Student: The target is restriction alleviation protein: MTKLKPCPFCGNKEVILMSCAICDGYIYCDGCGFETKRYWDDLKDHKVVKSWQEKAIAAWNRRDGE

The starting nanobody, numbered sequentially along its chain, is: QVQLVESGGGLVQAGGTLKLSCAASGSISDIDGMAWYRQAPGKQRELVASINYRGKTYYADSVKGRFTISKDNAENTLYLRMNSLKPEDTAVYYCKALSISDYSIYAYWGQGTQVTVSS

This is the structural model for those sequences.
Amino acid sequence: MTKLKPCPFCGNKEVILMSCAICDGYIYCDGCGFETKRYWDDLKDHKVVKSWQEKAIAAWNRRDGE
Amino acid sequence: QVQLVESGGGLVQAGGTLKLSCAASGSISDIDGMAWYRQAPGKQRELVASINYRGKTYYADSVKGRFTISKDNAENTLYLRMNSLKPEDTAVYYCKALSISDYSIYAYWGQGTQVTVSS
């Protein structure tokens, strides 16, 4: 299971995956309230080929810039 | 490509007020959150206040009730109004922007503006 890195604003480790509906959600920092954009399931032939959770975790854990 | 330019720092006596500005330019539609940090000599840079794209704010305990973060979306400018300033607030204040893509979180920093609070 891939762990979430600490919040890029405050460094808090209490970082939460928040479902909006069955097919989308975002990541939220319980310390400072920073939220990501929404991520949506990728579908092919009416099947989930990449979950919103996978997309959100990968984006959250990749840190570019200074 | 986001550029951040801070202004509004200076020398002020304890109990005084300052308002910092951070003008954002470039790919500003990509900004998902902004924050103020500060760094005093010999200390680590610390989060002072942040604001997300929905306008939700956060403040460090040491500034809560004294500082107010706000953003003017029409002018793409982040503000920090600092009231009841203390010598302990003396630091270089930095603006930070975060941009969240499908693949990563990008961080952009300004060059900083000096705030000096004399007793």

How does it sit?

Tutor: All structures and binding effects here are computed predictions, not measurements. Binder A35, Y37, L47, K96 and L98 gather around the target's P8–C10 loop. CDR2 lies along target G31–E35, while CDR3 reaches target A59–D64, largely through backbone hydrogen bonds. Replacements are always in the binder, and the partners they touch are in the target.

Student: What do A35D, Y53R and S101T do? A35 rests on target F9, Y53 grazes E35 and T36, and the S101 backbone bonds to Y39.

Tutor: This mutant scores below the start, which remains our baseline. No reliable pose emerges. Burying a charge against F9 may be costly, but the three replacements cannot be separated.

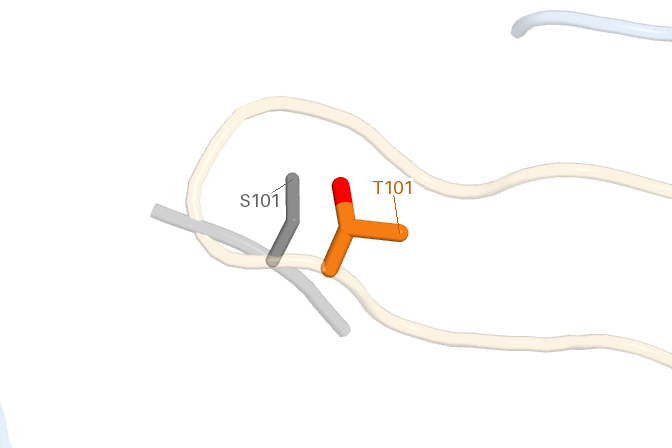
S101T is shown with no target residue near enough to draw; close-ups color old side chains gray, new ones orange and target residues blue. Here and below, any dashes link polar atoms that lie close in one sampled model; the text counts only contacts that most of the models share.

Student: And S104G with Y106R? Both original residues touch target D64, with S104 hydrogen-bonding to it and also meeting R62.

Tutor: The pair is predicted to be neutral, so the baseline stays. Glycine loses the bond, R106 still touches D64, and binder W109 leaves target E66. The serine's bond may be dispensable.

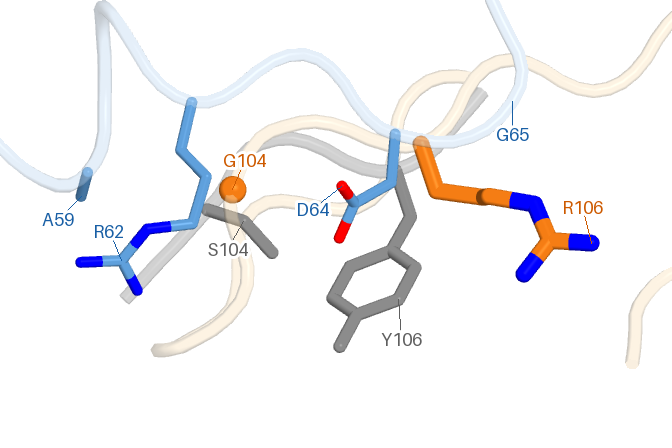
S104G and Y106R are shown with target A59, R62, D64 and G65.

Student: What about N52Y and Y106N? N52 bonds to the backbone of target G33, and Y106 lies against D64.

Tutor: This mutant comes out ahead in the prediction and becomes the baseline. Y52 spreads over target F9, C32, G33 and F34 and bonds to the C32 backbone, while N106 only brushes D64. The aromatic ring probably helps by covering a largely nonpolar patch spanning two loops, though it is not changed alone.

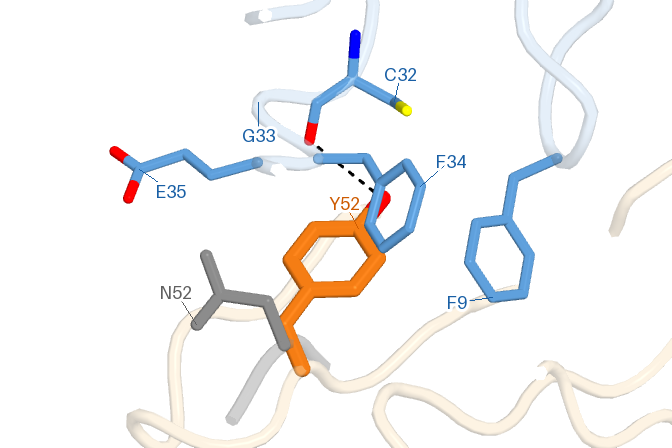
N52Y is shown with target F9 and C32–E35.

Student: And I105M with N106H? I105 touches target P8, W60 and R63, with backbone bonds to A59, R62 and D64; N106 skims D64.

Tutor: The pair outperforms the baseline in silico and is kept. M105 preserves those contacts, and H106 settles against D64 and G65, although binder S101 loses its bond to target Y39. Flexible methionine may fit better, the ring may add coverage, or both.

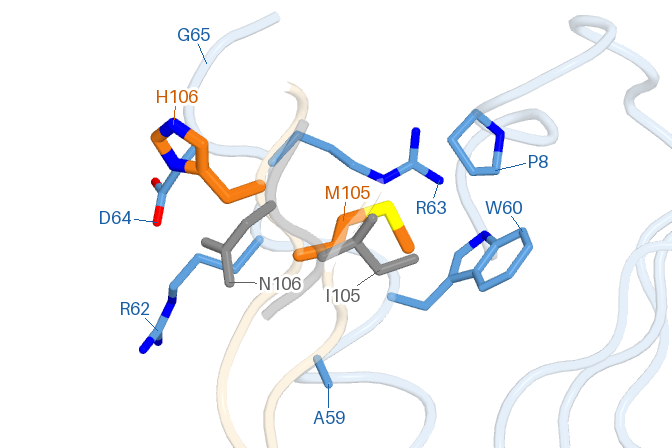
I105M and N106H are shown with target P8, A59, W60 and R62–G65.

Student: What of D32E and H106Y? D32 touches target F34 and forms a salt bridge with K37; H106 covers D64 and G65.

Tutor: They are computed to be unfavorable. E32 hardly engages either partner, and Y106 holds only D64. Losing the salt bridge is a plausible cause.

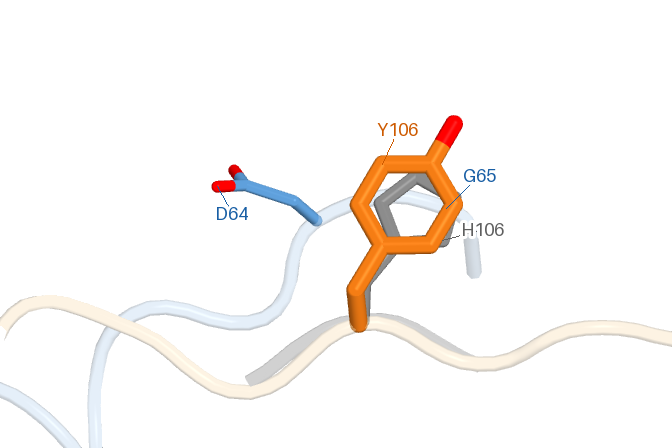
H106Y is shown with target D64 and G65.

Student: Take D32S, Y52N and H106P, where the baseline meets target K37, the F9 patch and D64, respectively.

Tutor: That scores far below the baseline, with no dependable placement. Removing a charge and an aromatic ring while proline constrains the backbone could weaken three areas together.

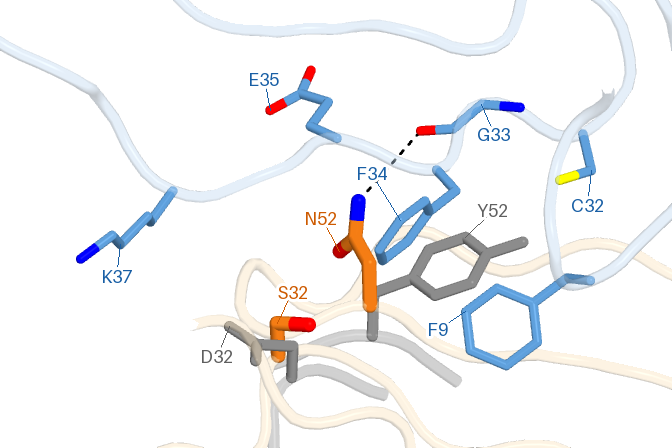
Y52N and D32S are shown with target F9, C32–E35 and K37.

Student: How about A35S, L98M and S104G? A35 touches target F9, L98 touches P8, F9 and F34, and S104 bonds to D64.

Tutor: The mutant underperforms in silico. S35 only grazes F9, M98 retains F9 alone, and G104 loses the bond. Thinner nonpolar packing around F9 may be responsible.

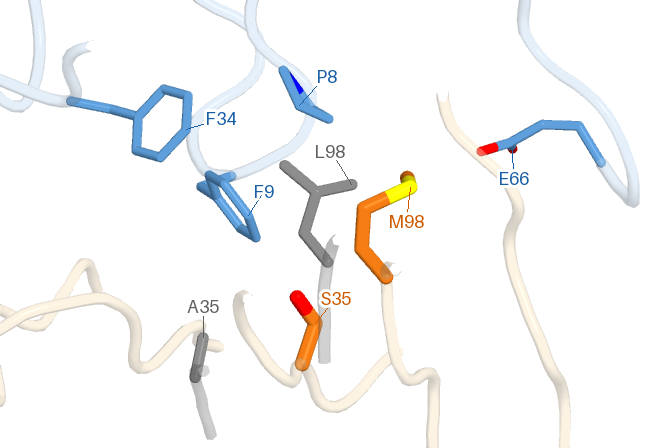
L98M and A35S are shown with target P8, F9, F34 and E66.

Student: And D32E with K56R? D32 pairs with target K37, while K56 touches G33 and bonds to its backbone.

Tutor: It scores level with the baseline and is not adopted. R56 reproduces lysine's contacts, and E32 only skims F34 and K37. That suggests the salt bridge is not essential after all.

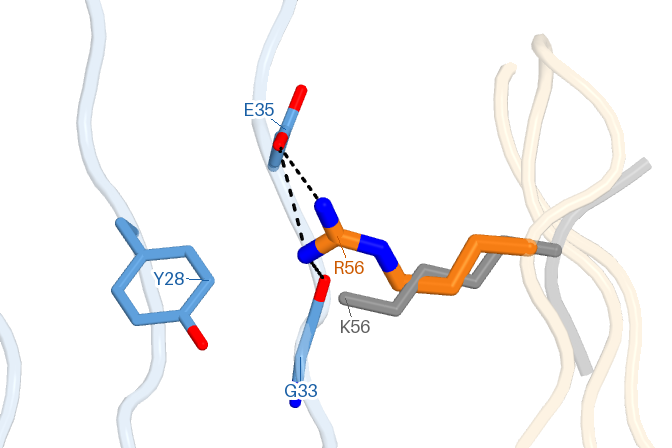
K56R is shown with target Y28, G33 and E35.

Student: What happens with Y52N, S104G and H106Y? Y52 covers the target's F9 patch, S104 bonds to D64, and H106 meets D64 and G65.

Tutor: The mutant comes out behind in the prediction. N52 keeps only F34, Y106 only G65, and binder positions 104 and 107 lose their bonds to D64. Uncovering the patch probably contributes.

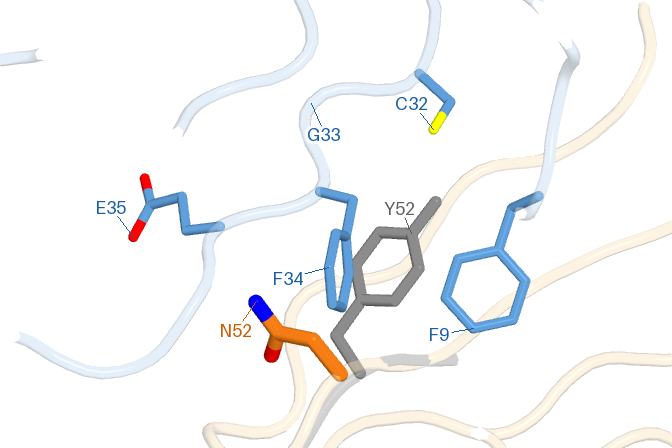
Y52N is shown with target F9 and C32–E35.

Student: And D32E with Y52N? Both originals touch target F34, with D32 also reaching K37 and Y52 reaching F9, C32 and G33.

Tutor: This is predicted to be strongly deleterious. E32 bonds to the K37 backbone, but N52 again holds only F34, and binder K56 loses its bond to G33. Since D32E also occurs in a neutral mutant, suspicion falls on losing the tyrosine.

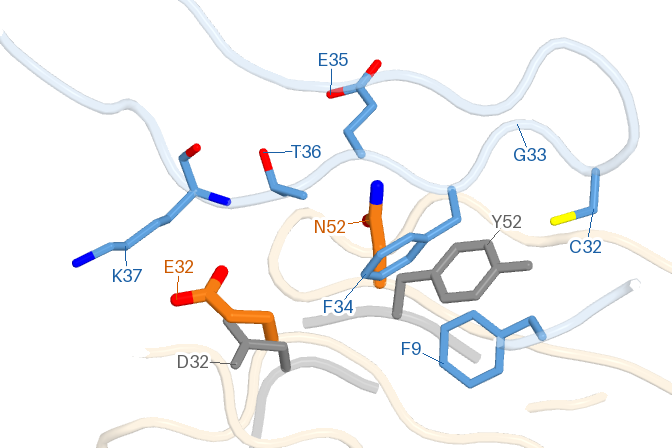
Y52N and D32E are shown with target F9 and C32–K37.

Student: What about Y53H, S104G and H106Y? Y53 has no stable partner, S104 meets target R62 and D64, and H106 meets D64 and G65.

Tutor: Together they score above the baseline, and all are carried forward. H53 has no consistent partner either, G104 brushes A59 and R62, and Y106 covers D64 and G65. Binder I100 gains target A59, but binder M105 and A107 each lose a backbone bond. These contacts do not explain the gain.

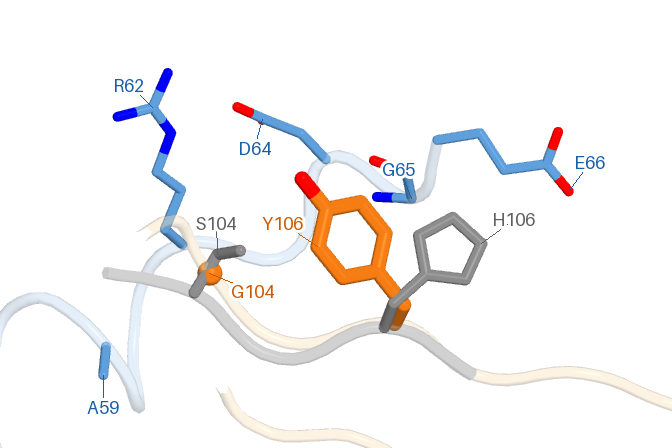
H106Y and S104G are shown with target A59, R62 and D64–E66.

Student: And D32E, K56R and A107S? Here D32 touches target F34, K56 bonds to G33 and pairs with E35, and A107 lacks a steady partner.

Tutor: The combination is predicted to be beneficial and becomes the baseline. E32 bonds to the K37 backbone, the S107 backbone bonds to D64, and binder M105 regains its A59 bond. R56 makes only glancing contacts, and binder D102 loses its salt bridge to K37. The added backbone bonds may outweigh those losses. A107S is a tempting explanation, but the other two were neutral on a different baseline, so it is not isolated.

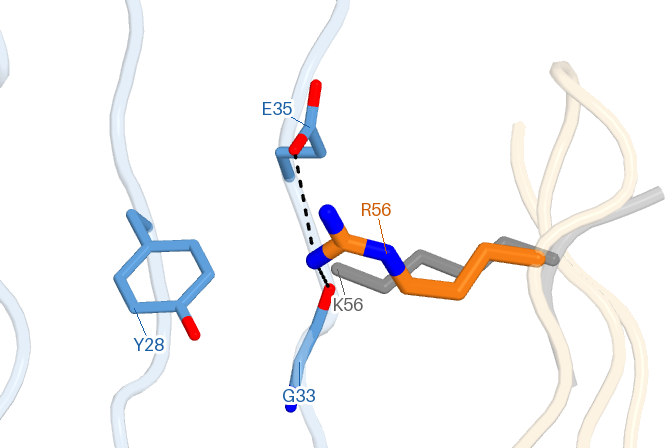
K56R is shown with target Y28, G33 and E35.

Student: What do Y52D and L98A do? Both original side chains lie against target F9 and F34.

Tutor: They underperform badly in silico, leaving no trustworthy pose. A carboxylate and a methyl group probably cannot replace two large side chains against these aromatic rings.

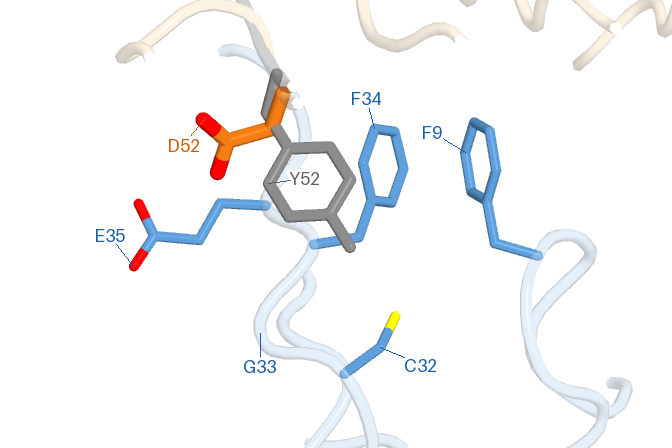
Y52D is shown with target F9 and C32–E35.

Student: And R56D with Y106D? R56 skims target Y28, G33 and E35; Y106 rests on D64 and G65.

Tutor: The pair is computed to be highly unfavorable. D56 has no lasting contact, D106 sits near the like-charged D64, and binder E32 loses target K37. Repulsion from the target's acidic residues is a likely factor.

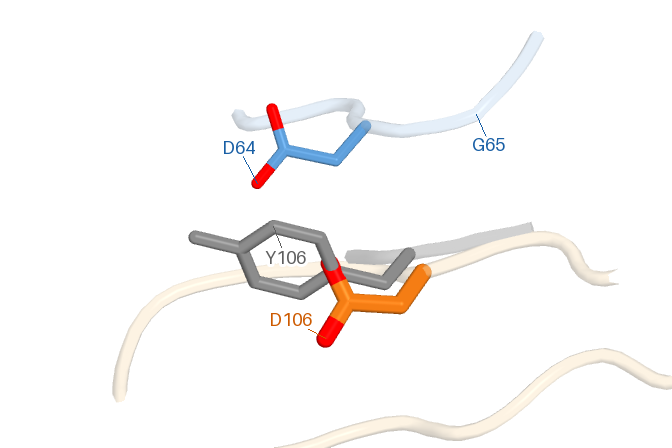
Y106D is shown with target D64 and G65.

Student: How about S50N, H53A and K96R? S50 grazes target F9, H53 now touches K37, and K96 bonds to the P8 backbone.

Tutor: This mutant comes out far behind in the prediction. R96 keeps its bond and adds a salt bridge to E66, while N50 brushes F9 and C32. However, A53 loses K37, and binder S107 loses its D64 bond. The extra charge pair apparently cannot compensate, though the size of the drop is unexplained.

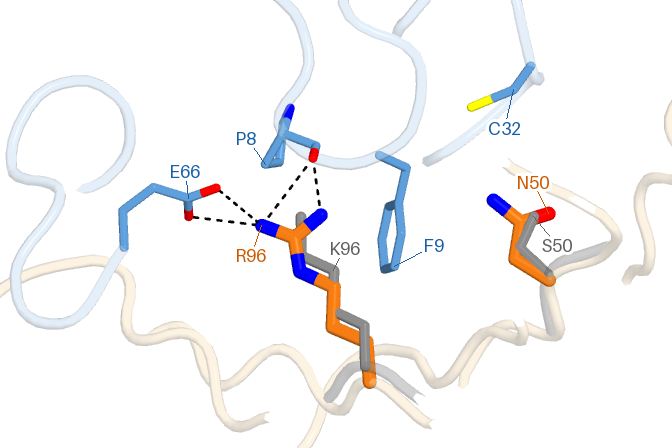
K96R and S50N are shown with target P8, F9, C32 and E66.

Student: Consider A35I, R56I and I100T. A35 meets target F9, R56 lightly touches the G33 area, and I100 meets F34.

Tutor: They score far below the baseline. The binder shifts: I35 still touches F9 and I56 grazes C32, but T100 disengages and binder Y37 loses its bond to F9. Crowding at 35 or lost nonpolar contact at 100 could be responsible.

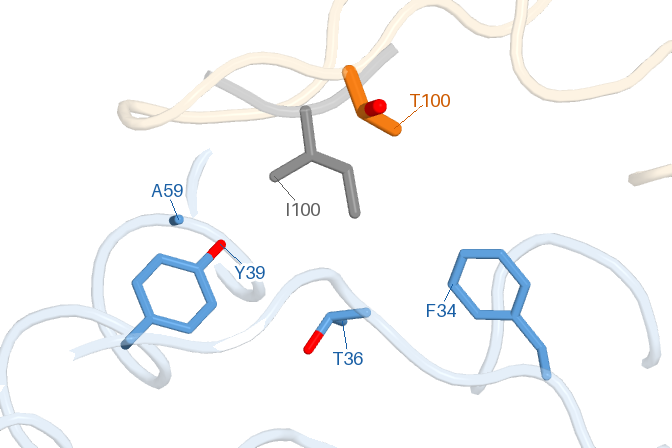
I100T is shown with target F34, T36, Y39 and A59.

Student: And S50N, S101I and G104A? The originals only brush the target: S50 at F9, S101 at A59, and G104 at A59 and R62.

Tutor: The set is predicted to be strongly deleterious. A104 meets R62, N50 stays marginal, and I101 finds no partner. Binder Y52 gains a bond to target G33 but stops packing against F9 and C32. Added bulk may disturb its seating.

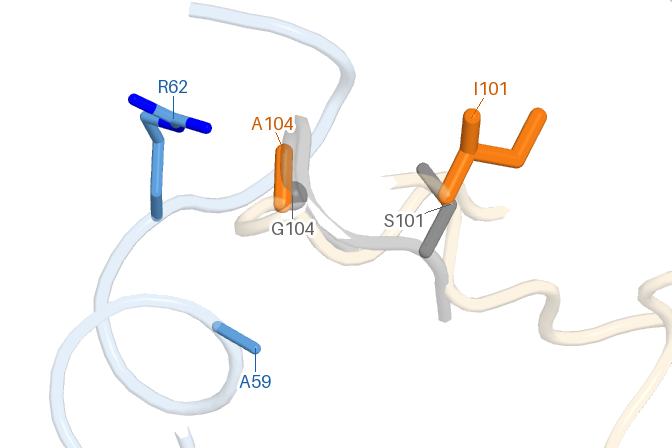
G104A and S101I are shown with target A59 and R62.

Student: What about E32R and Y106F? E32 touches target F34 and bonds to the K37 backbone; Y106 covers D64 and G65.

Tutor: In silico, they underperform by a wide margin. F106 keeps both partners, R32 bonds to the T36 backbone instead, and binder M105 and S107 each lose a backbone bond. Positive charge beside K37 may hurt, as might removing the tyrosine hydroxyl.

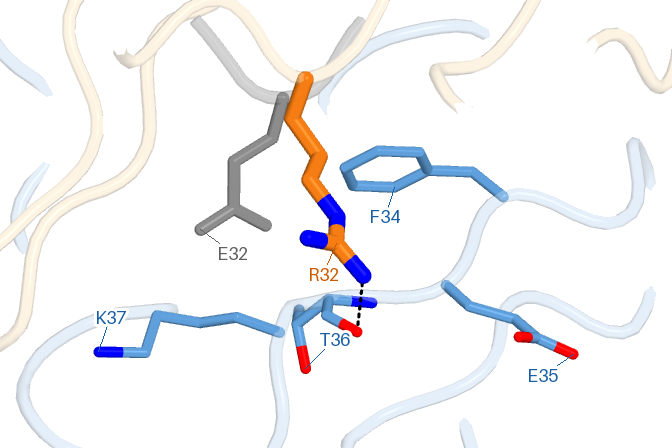
E32R is shown with target F34–K37.

Student: And L98P, I100L and G104D? L98 touches target P8, F9 and F34, I100 touches F34, and G104 skims A59 and R62.

Tutor: The mutant is computed to be very unfavorable, and its placement is uncertain. Proline may distort CDR3 while removing leucine's contacts, but the other replacements could contribute.

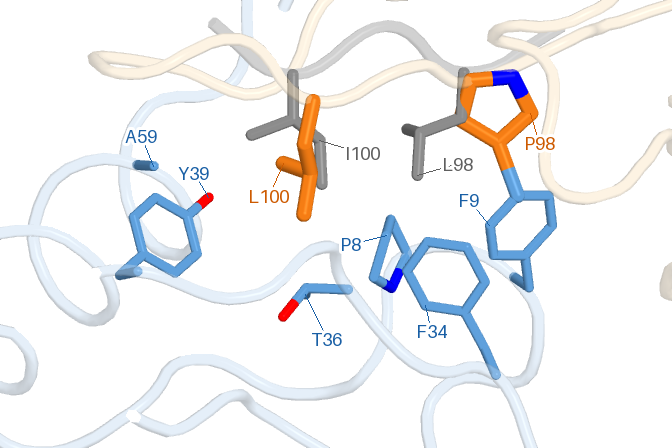
I100L and L98P are shown with target P8, F9, F34, T36, Y39 and A59.

Student: Which design is best overall?

Tutor: The one carrying D32E, N52Y, Y53H, K56R, S104G, I105M and A107S, with position 106 back at tyrosine. It scores far above the start, with a confidently predicted interface: QVQLVESGGGLVQAGGTLKLSCAASGSISDIEGMAWYRQAPGKQRELVASIYHRGRTYYADSVKGRFTISKDNAENTLYLRMNSLKPEDTAVYYCKALSISDYGMYSYWGQGTQVTVSS

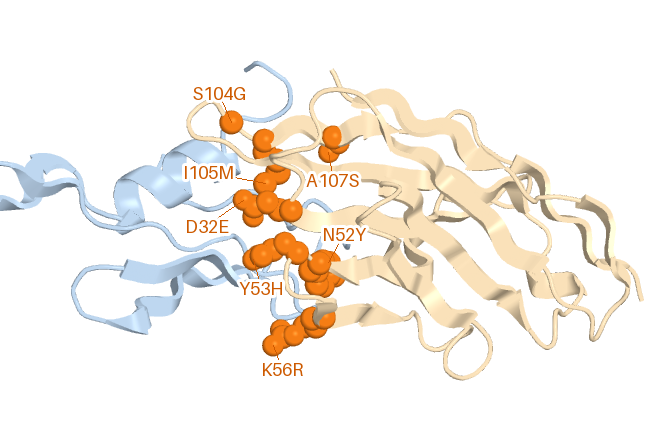
The final complex shows the target in pale blue, the binder in pale orange and side chains differing from the start as orange spheres.

Student: So what does this target want from a binder?

Tutor: The predictions favor nonpolar coverage of target P8, F9 and F34, using tyrosine at binder position 52, leucine at 98, isoleucine at 100 and a small alanine at 35. Around that core, binder E32, Y37 and K96 hydrogen-bond to the target backbone, and binder R54 pairs with target E35. Along target A59–G65, they favor methionine at binder 105, a ring at 106, and backbone bonds from 105 and 107.

They disfavor shrinking 52 or 98, acidic residues at 56 and 106, positive charge at 32, extra bulk at 35 or 50, and proline at 98 or 106. Because the replacements come in groups, each preference is an inference, with the tyrosine at 52 the best supported.